The target is an HMA domain-containing protein from Spirochaetota.

Target sequence: MKNDLERTNTKQAKLKLSGATCASCVFTIEHAGRKVQGVADVNVDASKGEISVSYGGNAGSLERIKEIVHRLGYSAEIDWDTVRDA

Starting binder sequence: DVDEIKKLIAELADSTSEETAKKQFRKIRKLIRREVGSMSRRELRELIQFAKHIVRLAEIELEEEPSEFKERVIEFLRELIDELEELLERQ

Here is the predicted structure of the unmutated complex.
Amino acid sequence: MKNDLERTNTKQAKLKLSGATCASCVFTIEHAGRKVQGVADVNVDASKGEISVSYGGNAGSLERIKEIVHRLGYSAEIDWDTVRDA
Amino acid sequence: DVDEIKKLIAELADSTSEETAKKQFRKIRKLIRREVGSMSRRELRELIQFAKHIVRLAEIELEEEPSEFKERVIEFLRELIDELEELLERQ
């Protein structure tokens, strides 16, 4: 897998996203999420309603992203199955 | 180019000192003025919409932690938006 060999301390998780459909909305979530402590990268796929997060493994980082998304006026829920498998 | 200007606007919003913010603000204005003649109306609208989203993020941060510095940064961003909107009207 292309990321497993290069990221010994990086884990992956997903959040389910709804309410955000514009390009600037996607950028805003990605930008704000990348500023969260412990987050290496954030990618939003609005058509699938997914936020993909690369992070250090602290679930608090995912909760912060969820909070930011809600503050922006959208909805996000952490997909805990992806957190445990990371 | 438009992507570079977007990157600089995001960096301005994330500034940690007033001196850095002023320097970044002047840099962005200079770049916009230099490149406006080669930007389409669509690209100007993209920059305006992008900058407005960055302001919204900064406003959320200001609500969570009041800061005169963050208010100043938002003022710089709004001045950029005003300038971009004036440029769009002249095209």
């Amino acid at each position: 897998m292309k990321n497993d060999l290069e990221r010994t301390n990086t884990k992956q998780a997903k959040l389910k996203l709804s309410g955000a459909t514009c390009a600037s909305c996607v950028f805003t979530i990605e930008h704000a999420g990348r500023k969260v402590q412990g987050v290496a990268d954030v990618n939003v796929d609005a058509s699938k309603g997914e936020i993909s997060v690369s992070y250090g493994g602290n679930a608090g980082s995912l909760e912060r992203i969820k909070e930011i998304v809600h503050r922006l006026g959208y909805s996000a829920e952490i997909d805990w199955d992806t957190v445990r498998d990371a | 180019d438009v992507d570079e200007i977007k990157k600089l606007i995001a960096e301005l919003a994330d500034s940690t000192s007033e001196e850095t913010a002023k320097k970044q603000f002047r840099k962005i204005r200079k770049l916009i003025r230099r490149e406006v003649g080669s930007m389409s109306r669509r690209e100007l609208r993209e920059l305006i919409q992008f900058a407005k989203h960055i302001v919204r993020l900064a406003e959320i941060e200001l609500e969570e932690e009041p800061s005169e510095f963050k208010e100043r940064v938002i003022e710089f961003l709004r001045e950029l938006i005003d300038e971009l909107e004036e440029l769009l009207e002249r095209q």

All structures and binding effects described here are computed predictions, not measurements.

The first mutant puts H53→Y/E61→G into helix 3 of the starting minibinder, the initial reference. H53 lies against target S24, and E61 forms a salt bridge with target K35. The predicted verdict is destabilizing for binding. No reliable pose emerges, so the cause is an inference: glycine gives up the charge pair and favors helix poorly, while tyrosine may be too bulky for its site.

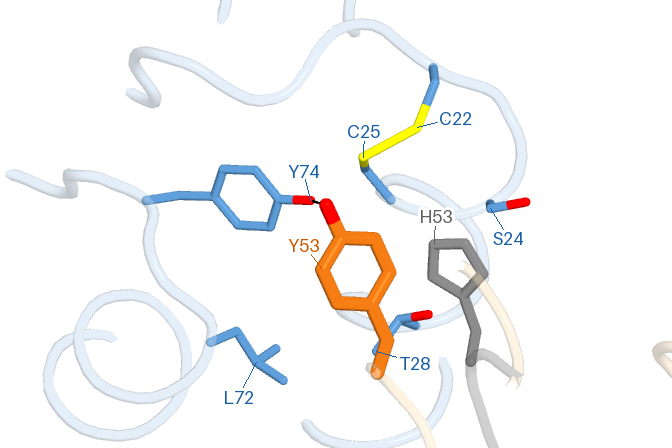
H53→Y near target S24, C25, T28 and Y74, with the old side chain gray, the new one orange and target residues blue. Each close-up shows one of several predicted models, with close polar atoms joined by dashes; the description keeps to bonds found in a majority of the models.

In F50→Y/E61→Q, both on helix 3, the original residues touch target F27 and K35, respectively. The substitutions are predicted to reduce affinity sharply. The model cannot place this mutant with confidence. Glutamine is about as long as glutamate but cannot form a salt bridge, a plausible cost that cannot be separated from the effect of the new tyrosine hydroxyl.

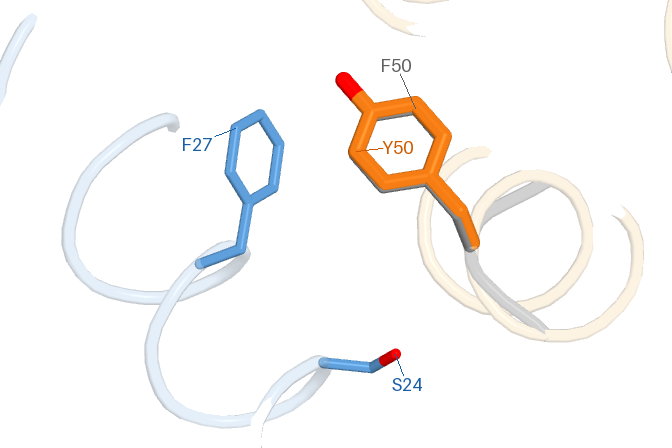
F50→Y laid onto the reference pose, beside target S24 and F27.

A10→D/L57→Y/E61→K alters a helix 1 alanine with no steady target contact, a helix 3 leucine resting on target T28 and A32, and the partner of target K35. With these substitutions, the modeled interaction is severely undermined. The pose is uncertain. Lysine would face a like charge, and tyrosine may not fit where leucine meets small target side chains.

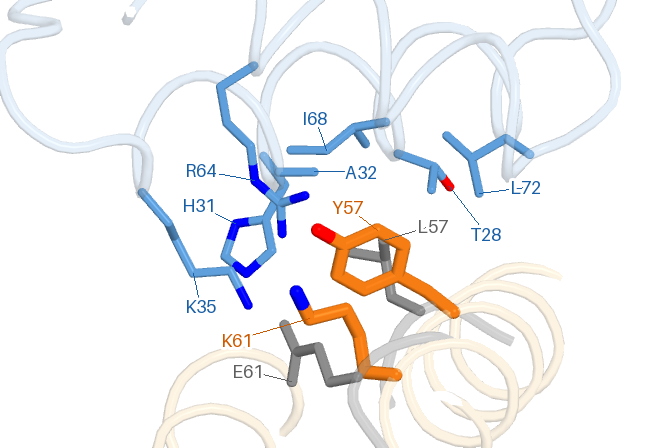
L57→Y/E61→K laid onto the reference pose, near target T28, A32 and K35.

K30→R/F69→L changes positions in helices 2 and 4, neither in steady contact with the target. The modeled complex suggests that the pair tightens binding, and this mutant becomes the reference. The new residues make no steady contact either, so the interface contacts do not explain the gain.

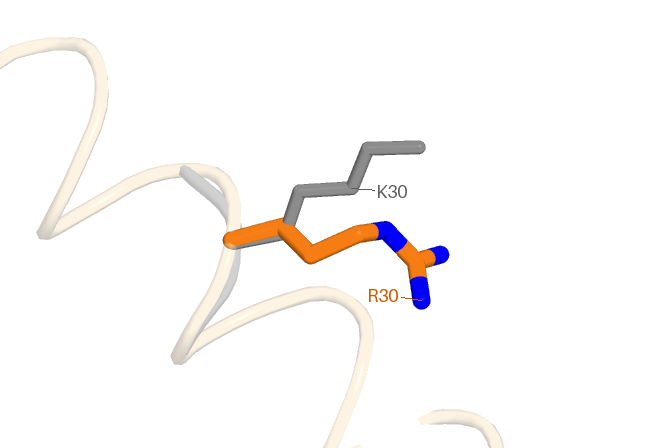
K30→R with the old binder laid onto the new pose and no target residue close enough to draw.

E46→Q/R56→M falls on helix 3, where E46 grazes target S24, and R56 lies against target L72 while hydrogen bonding to the backbone of target R71. The change is computed to be destabilizing for binding. Q46 has no lasting contact, and M56 keeps L72 but loses the hydrogen bond. Methionine can mimic arginine's hydrocarbon stem but not its hydrogen-donating tip, which may account for the loss.

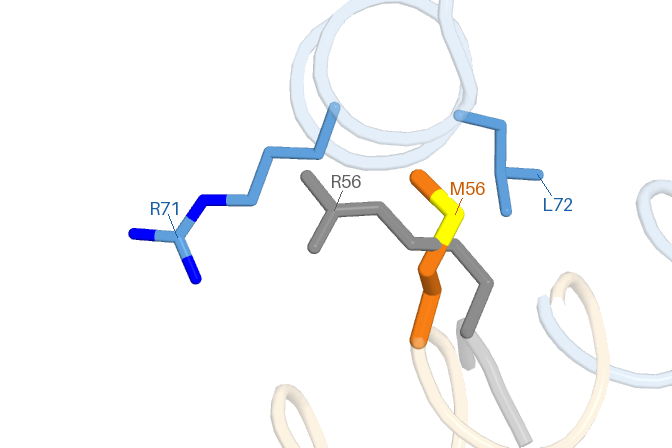
R56→M beside target R71 and L72.

In K7→R/H53→L, the helix 1 lysine has no steady target partner, while H53 now sits against target S24, C25 and T28 and hydrogen bonds to target Y74. The substitutions enhance predicted affinity, and both are carried forward. R7 stays out of contact. L53 keeps the histidine's neighbors and replaces the hydrogen bond with packing against Y74. This patch probably suits a compact nonpolar side chain, although the leucine is not tested alone.

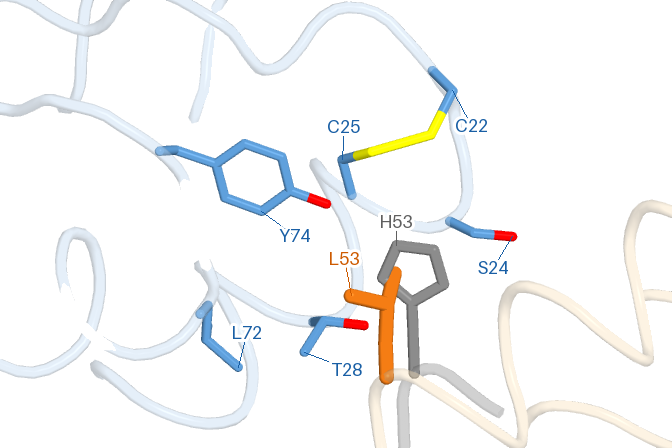
H53→L among target S24, C25, T28 and Y74.

L53→M/I60→V replaces that leucine along with a helix 3 isoleucine that touches target R71 and L72. Owing to this pair, the predicted interaction is greatly weakened. M53 retains target S24, T28 and Y74 but loses C25, and V60 reaches only R71. Both substitutions preserve nonpolar character, so shape and reach seem to matter at one or both sites.

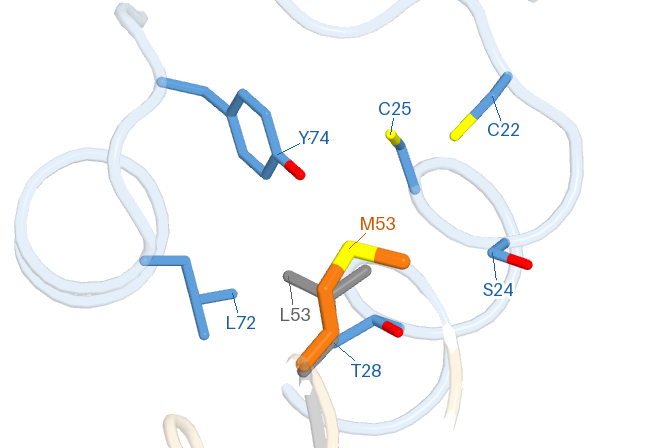
L53→M among target S24, C25, T28 and Y74.

E46→K/F50→I/L57→R runs along helix 3. In the reference, E46 brushes target A23 and S24, F50 meets target S24 and F27, and L57 rests on target A32. Modeling suggests much looser binding than the reference. No dependable pose is found. One likely liability is arginine at 57, which would bring a long, charged side chain into a nonpolar contact near target K35.

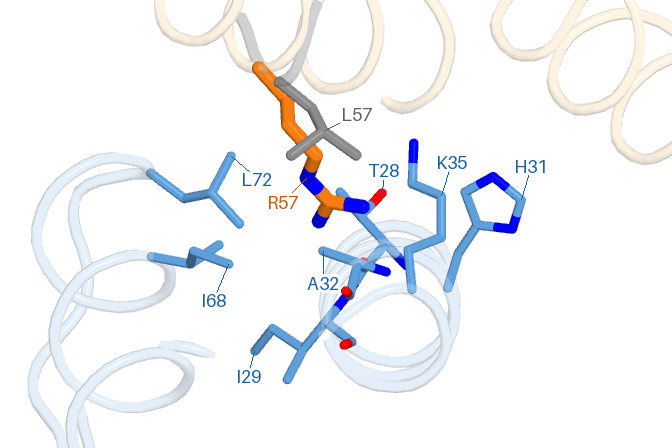
L57→R laid onto the reference pose, near target A32, K35, I68 and L72.

K6→Y/F50→R/R56→Y replaces a helix 1 lysine that skims target S24, the phenylalanine against target S24 and F27, and the arginine that here contacts target L72 and hydrogen bonds to its backbone. The predicted verdict is strongly destabilizing.

The binder shifts. Y6 meets target F27 and hydrogen bonds to H31; R50 lies against target S24 and T28, hydrogen bonding to the latter; Y56 touches target R71 and hydrogen bonds to R64. Binder L53 leaves target S24 and picks up I68, R71 and L72, while binder A10 loses target F27 and binder D14 loses its hydrogen bond to target H31. The new contacts apparently do not repay the loss of the original alignment.

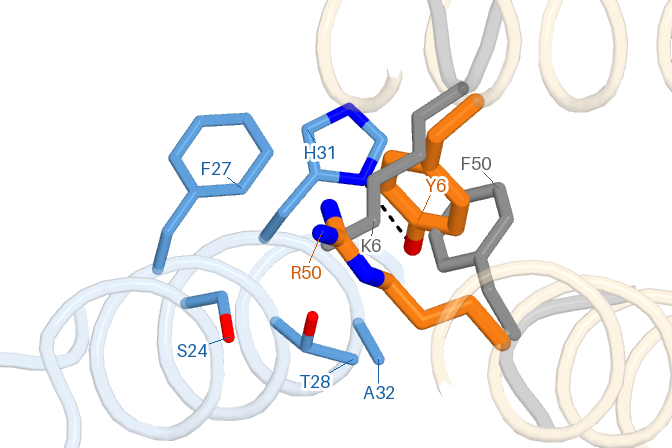
F50→R/K6→Y near target S24, F27, T28 and H31, with the old binder laid onto the new pose.

R56→W/E61→L exchanges the side chains that bond to the backbone of target L72 and pair with target K35. The substitutions are expected to reduce affinity. In a different pose, W56 lies against target R64, E67 and R71, and L61 only just reaches target Q37. The replaced polar contacts may help set the binder's position in a way that nonpolar bulk does not.

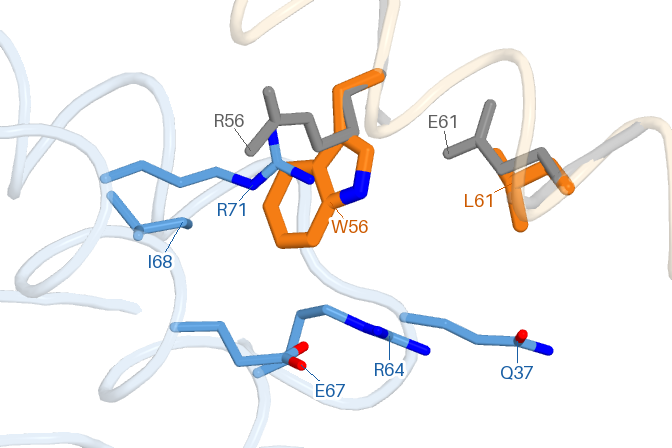
R56→W/E61→L near target Q37, R64, E67 and R71, with the old binder laid onto the new pose.

E11→R/E61→T changes a helix 1 glutamate without a steady target contact and the glutamate paired with target K35. As a result, the computed interaction is undermined. Neither new residue holds a target contact, though binder L57 gains one with target T28. The missing salt bridge is the simplest explanation, but the charge reversal at 11 could contribute.

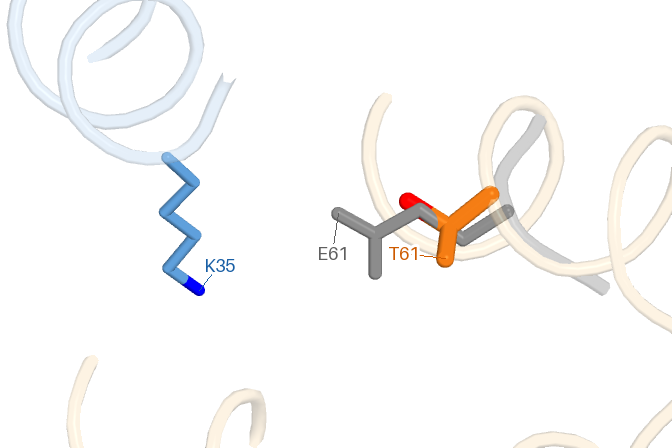
E61→T beside target K35.

In A10→S/E46→S/E61→D, the old residues respectively rest on target F27, lightly touch target A23 and S24, and pair with target K35. The modeled complex points to far looser binding. S10 still meets F27 and D61 still pairs with K35, but S46 has no steady partner. Binder L53 loses target C25, binder R56 loses its backbone hydrogen bond, and binder K70 comes near the like-charged K35. The shorter aspartate may keep its salt bridge at the expense of the surrounding fit, though either serine could share the blame.

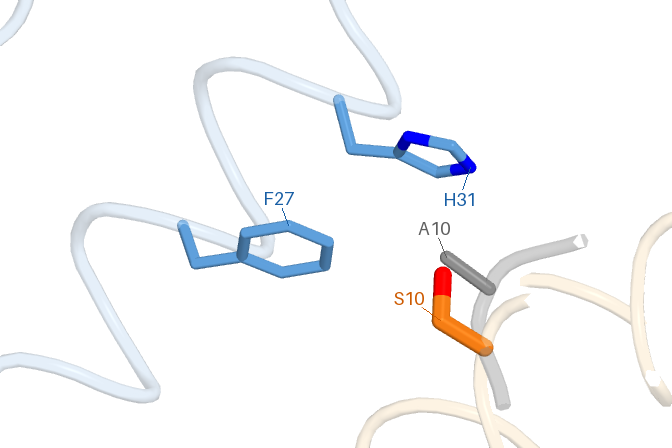
A10→S beside target F27 and H31.

D14→T/R56→L involves both helices facing the target. On helix 1, D14 hydrogen bonds to target H31 and lies against target K35 in a salt bridge; on helix 3, R56 holds target L72 and its backbone. The prediction is heavily destabilizing for binding. No trustworthy pose results. Threonine lacks the negative charge and leucine's side chain cannot donate a hydrogen bond, so polar anchors are probably lost on both helices.

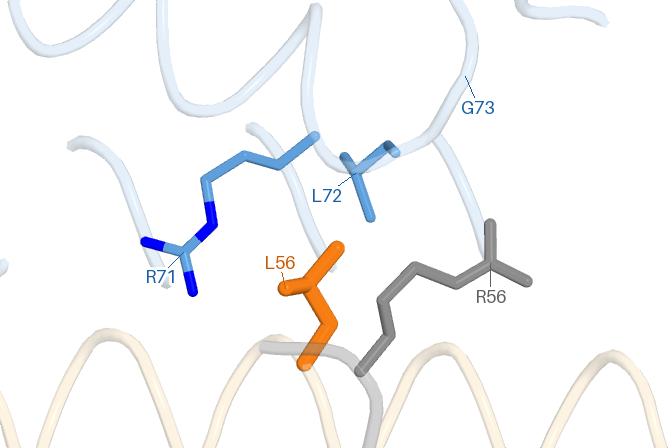
R56→L near target R71, L72 and G73.

D14→Q/R56→I replaces the same partners of target H31, K35 and L72. These substitutions greatly reduce predicted affinity, and the placement is again unresolved. Glutamine can hydrogen bond but is longer than aspartate and neutral, while isoleucine has no polar tip. Either difference could be responsible.

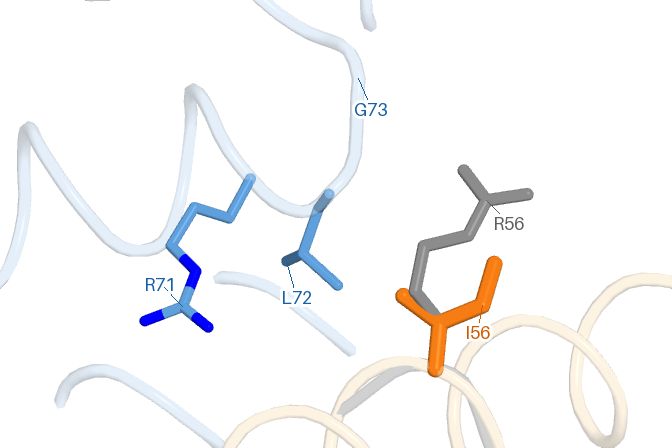
R56→I laid onto the reference pose, near target R71, L72 and G73.

D14→N/E46→M/L57→M changes the aspartate at target H31 and K35, the glutamate skimming target A23 and S24, and the leucine on target A32. Due to these changes, the predicted interaction is badly undermined. The model settles on no convincing pose. Asparagine nearly preserves aspartate's shape and R56 is still present, which hints that the charge at 14 matters, although the methionines cloud that reading.

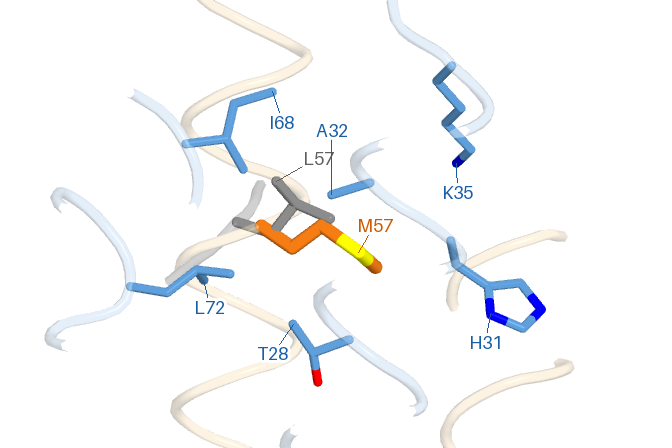
L57→M near target T28, H31, A32 and K35.

In F25→M/Q49→E/I54→M, the helix 2 phenylalanine has no steady target contact. On helix 3, Q49 makes glancing contact with target C22, S24 and C25, as I54 does with target T28 and H31. The modeled complex suggests tighter binding, and the mutant becomes the reference. M25 remains off the interface, E49 settles against target S24, and M54 lies on target F27 and T28. Firmer packing at these marginal sites is a plausible reason, with flexible methionine reaching farther than isoleucine, but no substitution is isolated.

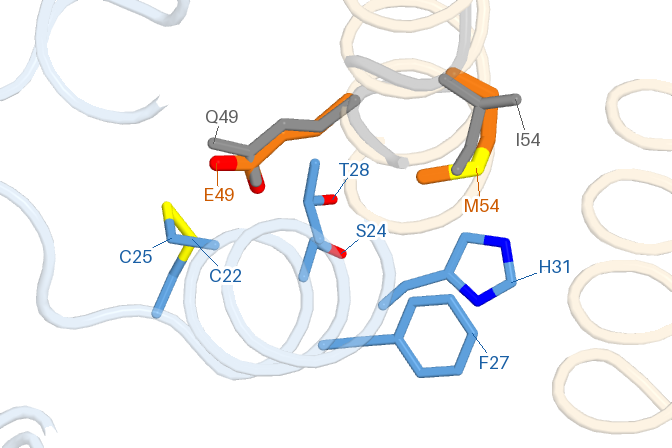
I54→M/Q49→E near target C22, S24, F27, T28 and H31.

L44→V/F50→G/E75→A combines positions without steady target contacts, 44 in helix 3 and 75 in helix 4, with the phenylalanine against target S24 and F27. The computed verdict is stabilizing for binding, and the substitutions are kept.

V44 and A75 have no steady partners, and G50 only grazes S24. On helix 1, K6 gains a hydrogen bond to target S24, A10 gains packing against target H31, and D14 against target K35. Meanwhile, binder M54 loses target F27 and T28, and binder I60 loses target L72. Removing the ring may let helix 1 sit closer, which the larger replacements at 50 would not allow, though the other substitutions may also contribute.

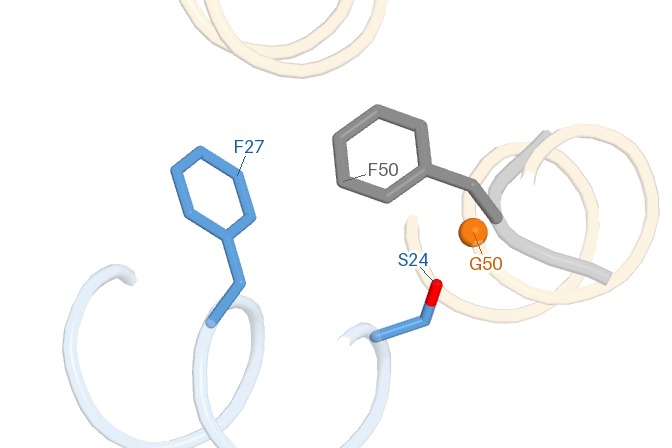
F50→G beside target S24 and F27.

This last reference is the best design overall. It carries K7→R/F25→M/K30→R/L44→V/Q49→E/F50→G/H53→L/I54→M/F69→L/E75→A and is predicted to bind far better than the start, with a confidently modeled interface.

Final binder sequence: DVDEIKRLIAELADSTSEETAKKQMRKIRRLIRREVGSMSRREVRELIEGAKLMVRLAEIELEEEPSELKERVIAFLRELIDELEELLERQ

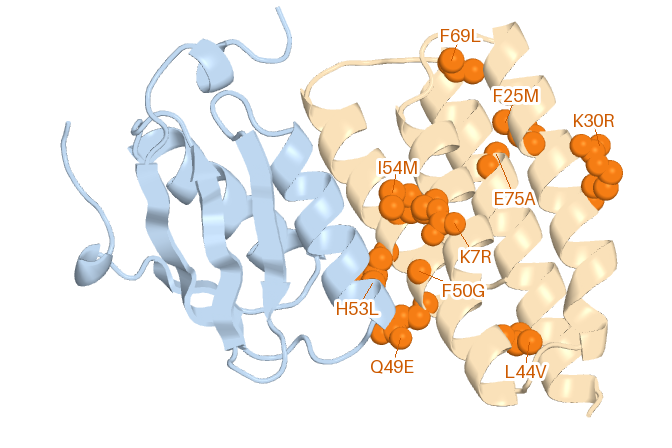
The whole final complex, with the target pale blue, the binder pale orange and side chains that differ from the start as orange spheres.

Against this target, the predictions favor a closely fitted nonpolar center on binder helix 3: leucine at 53 against target S24, C25, T28 and Y74, methionine at 54 on target H31, leucine at 57 on target A32, and isoleucine at 60 on target R71. Small residues suit the area around target F27, with alanine at binder position 10 and no need for a ring at 50. Binder K6, E49 and the backbone of E46 gather around target S24.

Around that center, the predictions favor acidic side chains facing the target's basic ones. Aspartate at 14 and glutamate at 61 both pair with target K35, and the aspartate also hydrogen bonds to target H31. Binder E63 pairs with target R71, and binder E64 with target R64 and R71 despite lying near target E67, though neither position is varied. Arginine at 56 adds a hydrogen bond to the target backbone at R71 or L72.

The predictions disfavor mutants that remove the charge at 14 or 61, shorten the acid at 61, replace the arginine at 56 or the leucine at 57, or pair methionine at 53 with valine at 60. Because every mutant combines substitutions, each of these preferences is an inference, best supported where it recurs, as at 56 and 61.